Scientist: The target is a MoaD/ThiS family protein from a Candidatus Bathyarchaeota archaeon: MIRLAYETVLMRYSLISPLFSYCYGVCTLQVSIRFFTSLRELIGKKEETLAFPQGASVTVDMVLSSLVKLYGKPFVEYIYNHKTGEVKGFLQLLVNGKSIATLSGLKTELATGDVLAILPPVGGG

The starting design is a 65-residue minibinder: PLSEEEKKLIRELYNFLKKKYEAEDVYNVYKQMIAADNLEDALDIALSIYPKEFEDFFKRLEAQQ

A model of the two together, with the target as the first chain:
Amino acid sequence: MIRLAYETVLMRYSLISPLFSYCYGVCTLQVSIRFFTSLRELIGKKEETLAFPQGASVTVDMVLSSLVKLYGKPFVEYIYNHKTGEVKGFLQLLVNGKSIATLSGLKTELATGDVLAILPPVGGG
Amino acid sequence: PLSEEEKKLIRELYNFLKKKYEAEDVYNVYKQMIAADNLEDALDIALSIYPKEFEDFFKRLEAQQ
Repeated sequence: MIRLAYETVLMRYSLISPLFSYCYGVCTLQVSIRFFTSLRELIGKKEETLAFPQGASVTVDMVLSSLVKLYGKPFVEYIYNHKTGEVKGFLQLLVNGKSIATLSGLKTELATGDVLAILPPVGGG
Repeated sequence: PLSEEEKKLIRELYNFLKKKYEAEDVYNVYKQMIAADNLEDALDIALSIYPKEFEDFFKRLEAQQ
């Protein structure tokens, strides 16, 4: 079971990630977003792919704004503190596995093939 | 629910990822993995965020046979 599980996951990785980056990076800037736990339930999807004009400067806050357009008020209420308008402090945003807090925050730039992961809190609290 | 053997594999992957990434970031990913309903979903989380390191880990695991 462990071998079959990781072979299944590796097969999905091989089919998706390298082909997208290689074939279409010249024509559009494409970014992947991964959703987890309660955010995945809210959205109804594990992931989203967004395309931007080639040569655009794309930042994390621009990606979040695009997701707001796609998913509307429930997404806004989940992500942003309605009093401050800022992204909720307990959400963790990772670009290619690194917290944006160690990069440029919401102004962190994204390139084709980059992955934005949105991690809500997990556990008993 | 994850078995103890599956949790052991996830902890091994977590320790491997900590060698290359900030421990706090990897721990937050680990918490997501342990909360998953099954091993496939747990491994998909790590693959989604750390695809190269995921591949390296499992290639090493296969080579130990």

Where does it sit?

Colleague: Binder helices 2 and 3 meet a patch including target F36, L94, A117, L119 and nearby loops, while helices 1, 3 and 4 touch the target's N-terminal stretch, I2 to Y13. All structures and outcomes here come from computation, not measurement. Each mutant is compared with the parent, the best design so far.

Scientist: Binder L43 touches target A5 and Y6, Y50 hydrogen-bonds to target G97's backbone, and F58 contacts target Y6. Do L43Y, Y50L and F58A make the binder stickier?

Colleague: No, it is predicted to be far less sticky, with no reliable pose. Leucine cannot make tyrosine's side-chain hydrogen bond, but any of these substitutions could be responsible.

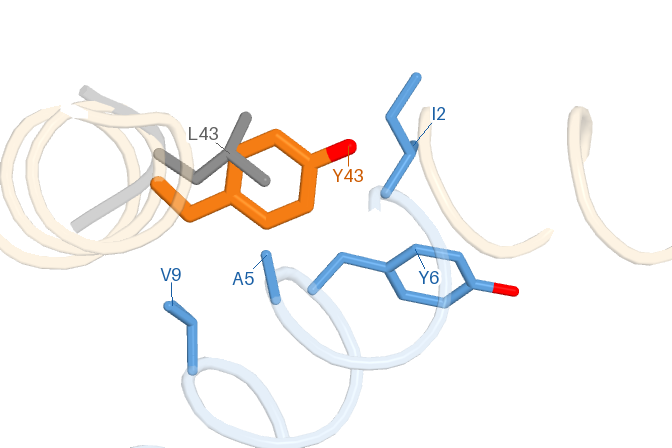
L43Y laid onto the parent's pose near target A5 and Y6, with the old side chain gray, the new one orange and target residues blue. These views use one predicted model apiece and draw its polar contacts as dashes; only those that persist from model to model count as bonds in the text.

Scientist: Do Y50W and F54V help it stick better? Y50 holds target G97, and F54 rests against target V9 and L10.

Colleague: No, predicted binding is much worse, and the binder's placement is uncertain. Tryptophan may fit poorly beside G97, though F54V confounds that reading.

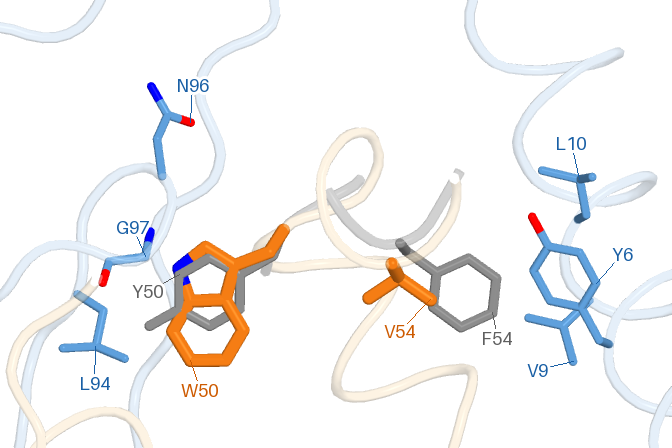
Y50W and F54V with target V9, L10 and G97.

Scientist: D25 touches target L94 and hydrogen-bonds to target S99's backbone, while F58 and E62 touch target Y6. Is binding enhanced by D25W, F58A and E62M?

Colleague: No, it is greatly diminished in the model, which finds no convincing pose. Losing aspartate's hydrogen bond is one plausible cause.

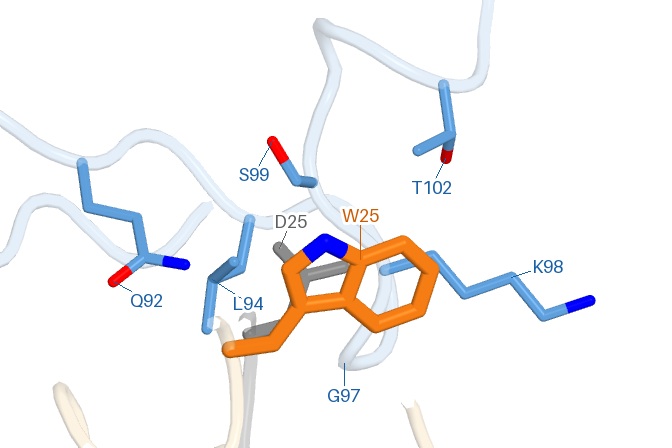
D25W with target L94, K98 and S99.

Scientist: Q32 contacts target L119, V122 and P120's backbone, P51 meets target Y13, and F58 meets target Y6. Is it stickier with Q32F, P51K and F58I?

Colleague: No, less sticky by prediction, and without a dependable pose. Phenylalanine's side chain cannot hydrogen-bond to P120, which may contribute.

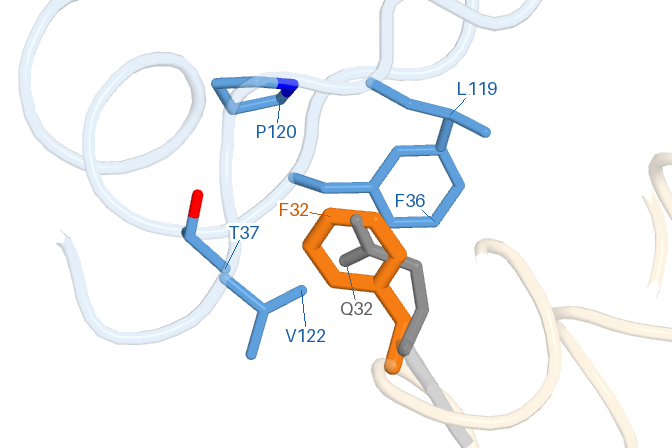
Q32F with target L119, P120 and V122.

Scientist: What about L39Y, L43V and K52Y? The leucines cover target I2, A5 and Y6, while K52 has no stable partner.

Colleague: Predicted binding gets worse. No clear pose emerges, so contacts cannot tell us why.

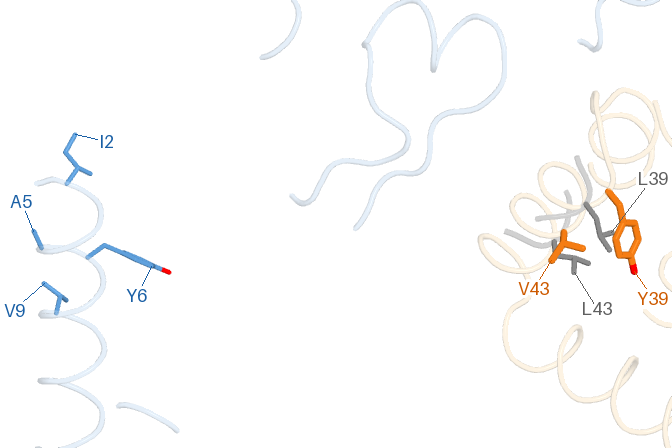
L39Y and L43V with target I2, A5 and Y6.

Scientist: V29 grazes target L94 and L119, S48 lies against target R34, and E55 brushes target L10. Do V29S, S48W and E55I enhance binding?

Colleague: No, computed binding drops sharply, leaving the pose unresolved. Tryptophan may be too bulky for serine's place beside R34.

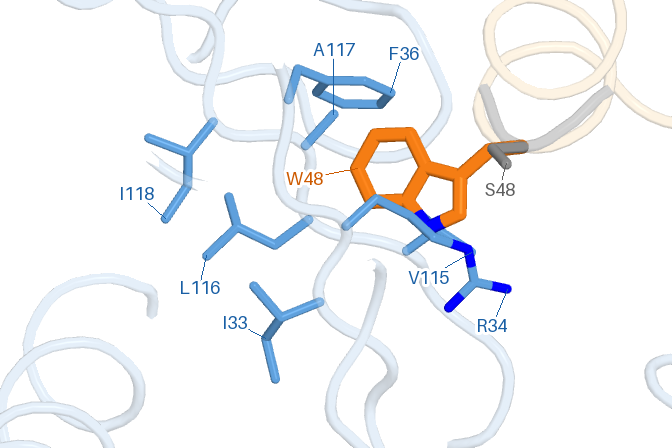
S48W laid onto the parent's pose near target R34, F36 and A117.

Scientist: N28 hydrogen-bonds to target Q92, and Q32 to target P120's backbone. Do N28A and Q32H make it stickier?

Colleague: Yes, it is predicted to be stickier, and this becomes the parent. H32 keeps the P120 bond and the L119 and V122 contacts, and adds target T37. A28 only skims Q92 and L119, and binder D41 loses its salt bridge to target K46. Histidine's polar ring plausibly combines packing with hydrogen bonding, although N28A may share the credit.

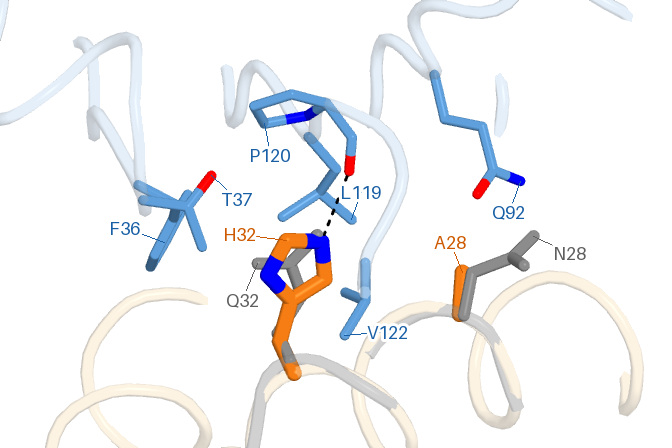
Q32H and N28A with target T37, Q92, L119 and P120.

Scientist: Does it stick better with K7R, Y21F and E55N? Of those positions, only Y21 has a steady contact, with target K98.

Colleague: No, predicted binding stays roughly where it was, so the parent stands. F21 still meets K98 and the others remain free, suggesting that Y21's hydroxyl is dispensable.

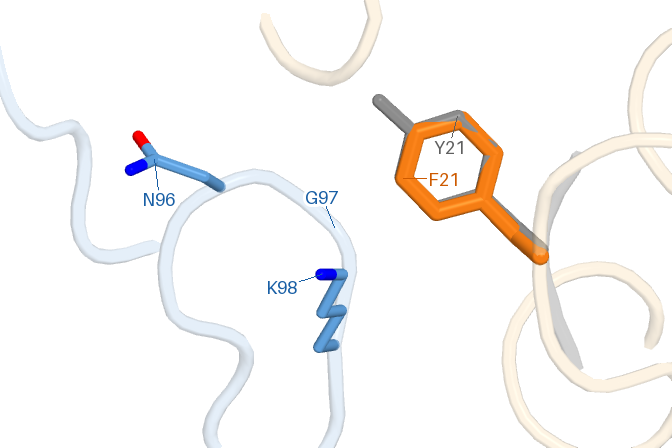
Y21F with target N96, G97 and K98.

Scientist: A35 just reaches target V122, L47 contacts target V9 and Y13, and S48 contacts target R34. Is binding enhanced by A35G, L47F and S48T?

Colleague: No, it is predicted to be greatly diminished. T48 keeps R34, but G35 and F47 have no lasting contacts. Glycine and branched threonine both suit helices poorly and might unsettle the binding face.

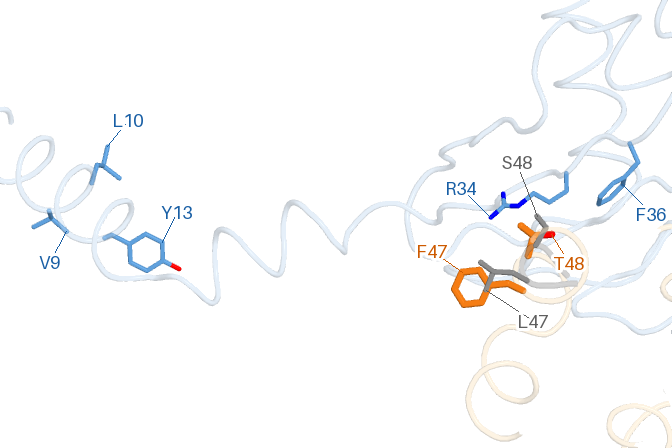
S48T and L47F with target V9, Y13 and R34.

Scientist: H32 sits among target T37, L119, P120 and V122, F54 on target V9 and L10, and F58 on target Y6. Do H32W, F54S and F58V add stickiness?

Colleague: No, the model makes it far less sticky. W32 keeps the P120 bond but loses L119, S54 makes no steady contact, and V58 touches I2 and Y6. Tryptophan may be oversized here, though its effect is not isolated.

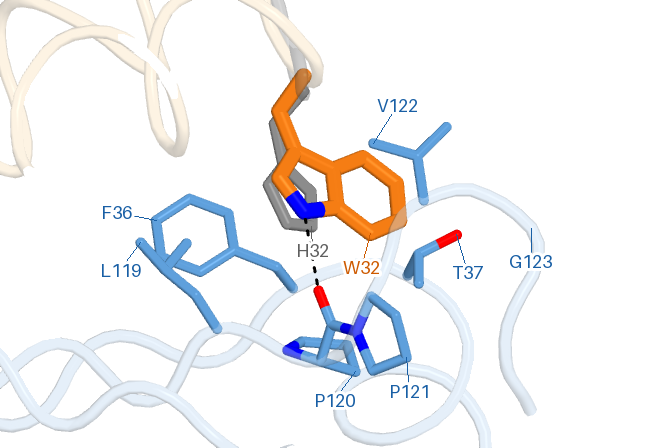
H32W with target T37, L119, P120 and V122.

Scientist: Do K31F, I45M and P51I improve binding? K31 touches target V122, I45 touches target F36, and P51 grazes target Y13.

Colleague: No, predicted binding is much worse. F31 reaches V122 and G123, M45 keeps F36, and I51 rests on Y13. Binder Y27 gains V122 while H32 loses it, so the added contacts may come at histidine's expense.

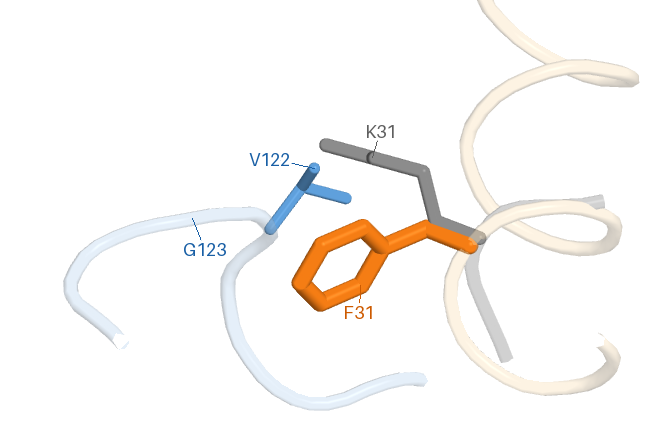
K31F with target V122 and G123.

Scientist: D25 hydrogen-bonds to target S99 beside K98, K31 touches target V122, and Q65 hydrogen-bonds to target R3. Do D25N, K31L and Q65F enhance binding?

Colleague: No, it is severely diminished in the prediction, with no trustworthy pose. Asparagine is similar in size to aspartate, so the negative charge near K98 may matter, if the other substitutions are not to blame.

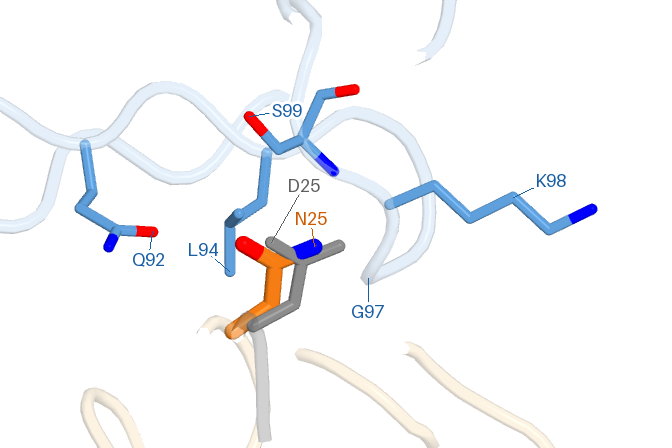
D25N with target L94, K98 and S99.

Scientist: P51 brushes target Y13, F58 touches target Y6, and E62 hydrogen-bonds to that same tyrosine. Is it stickier with P51G, F58Y and E62Q?

Colleague: No, it is expected to be less sticky. Y58 keeps Y6, Q62 only grazes R3, and G51 loses contact. Binder Y50 also loses its G97 hydrogen bond, perhaps because a flexible glycine next door loosens it.

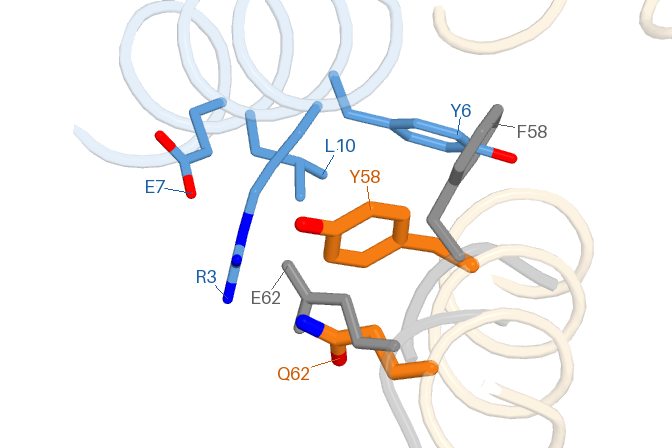
F58Y and E62Q with target R3, Y6 and E7.

Scientist: E24 has no regular partner, D44 forms a salt bridge with target K46, and L47 contacts target V9 and Y13. Do E24S, D44E and L47F help it stick?

Colleague: Yes, predicted binding improves, giving a new parent. S24 stays free, E44 pairs with target R40 and hydrogen-bonds to Y13, and F47 adds L10. Glutamate's longer reach may help. L47F also appeared in a much weaker mutant, so its effect may depend on the accompanying substitutions.

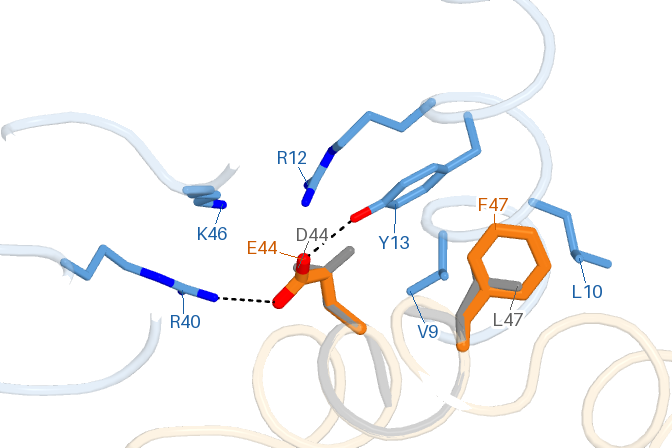
D44E and L47F with target L10, Y13, R40 and K46.

Scientist: L9 touches target I2, A28 skims target Q92 and L119, and Y50 hydrogen-bonds to target G97. Is binding enhanced by L9K, A28P and Y50F?

Colleague: No, modelled binding is greatly diminished. K9 keeps I2 and P28 meets Q92, while F50 touches G97 without the hydrogen bond. The missing hydroxyl is a suspect, but so is proline within helix 2.

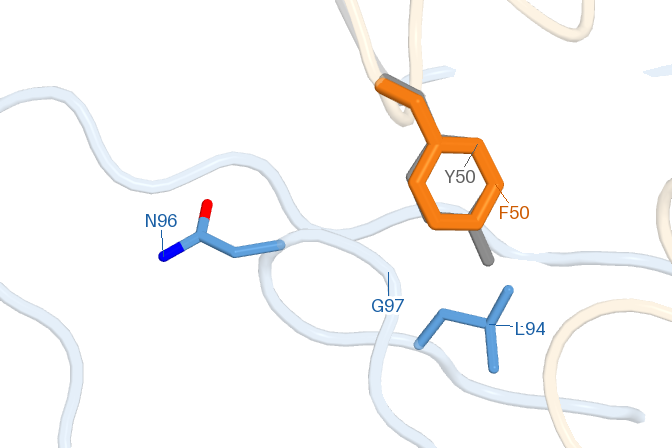
Y50F with target L94, N96 and G97.

Scientist: Y21 leans on target K98, and Y50 on target G97. Do Y21E and Y50S make it stickier?

Colleague: No, far less sticky by prediction, with no settled pose. Both rings leave that target loop, and serine is probably too short to reach G97.

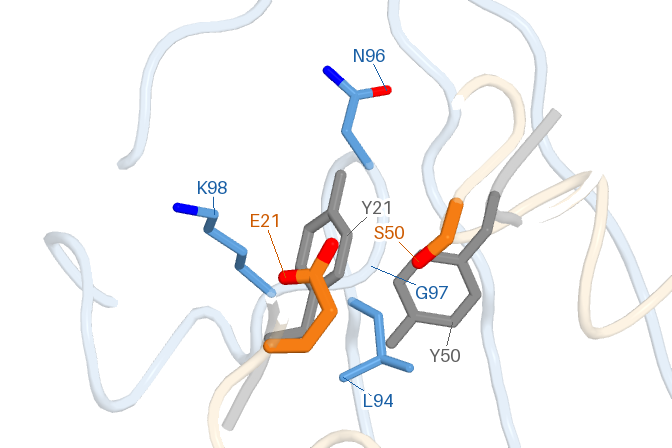
Y21E and Y50S with target G97 and K98.

Scientist: L9 contacts target I2, F54 covers target Y6, V9 and L10, and F58 touches target Y6. Does it stick better with L9A, F54K and F58Y?

Colleague: Yes, predicted binding improves, and these substitutions are kept. None of the new residues holds a steady contact, and binder E5 and L39 also let go of the N-terminal stretch. The contacts do not explain the gain, but that stretch appears dispensable here.

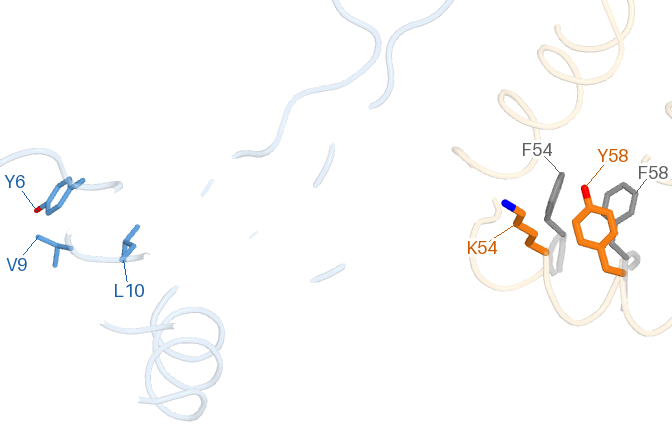
F54K and F58Y with target Y6, V9 and L10.

Scientist: Which design is best overall?

Colleague: That last mutant, which carries L9A, E24S, N28A, Q32H, D44E, L47F, F54K and F58Y. It is predicted to bind far better than the start, with a confidently modelled interface. Its sequence is: PLSEEEKKAIRELYNFLKKKYEASDVYAVYKHMIAADNLEDALEIAFSIYPKEKEDFYKRLEAQQ

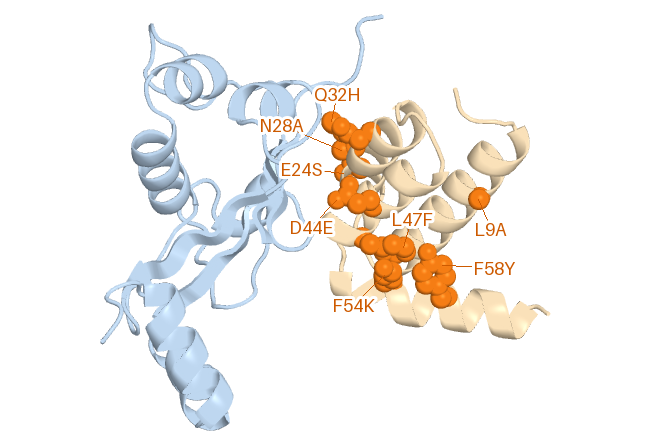
The final complex, with the target pale blue, the binder pale orange and side chains that differ from the start as orange spheres.

Scientist: So what does this target want from a binder?

Colleague: The predictions favor hydrophobic packing surrounded by polar anchors. Binder I45 and I49 cover target F36, with I49 also reaching A117 and L119. Histidine at 32 packs while hydrogen-bonding to target P120, and glutamate at 44 pairs with target R40. A small serine at 48 fits against target R34. The target's G97 to S99 loop takes tyrosine at 50, aspartate at 25 and an aromatic ring at 21.

They disfavor replacing Y50 or D25, putting large aromatics at 32 or 48, and adding glycine or proline to the binding helices, while packing against the N-terminal stretch looks optional. Since substitutions always come in groups, each preference remains an inference.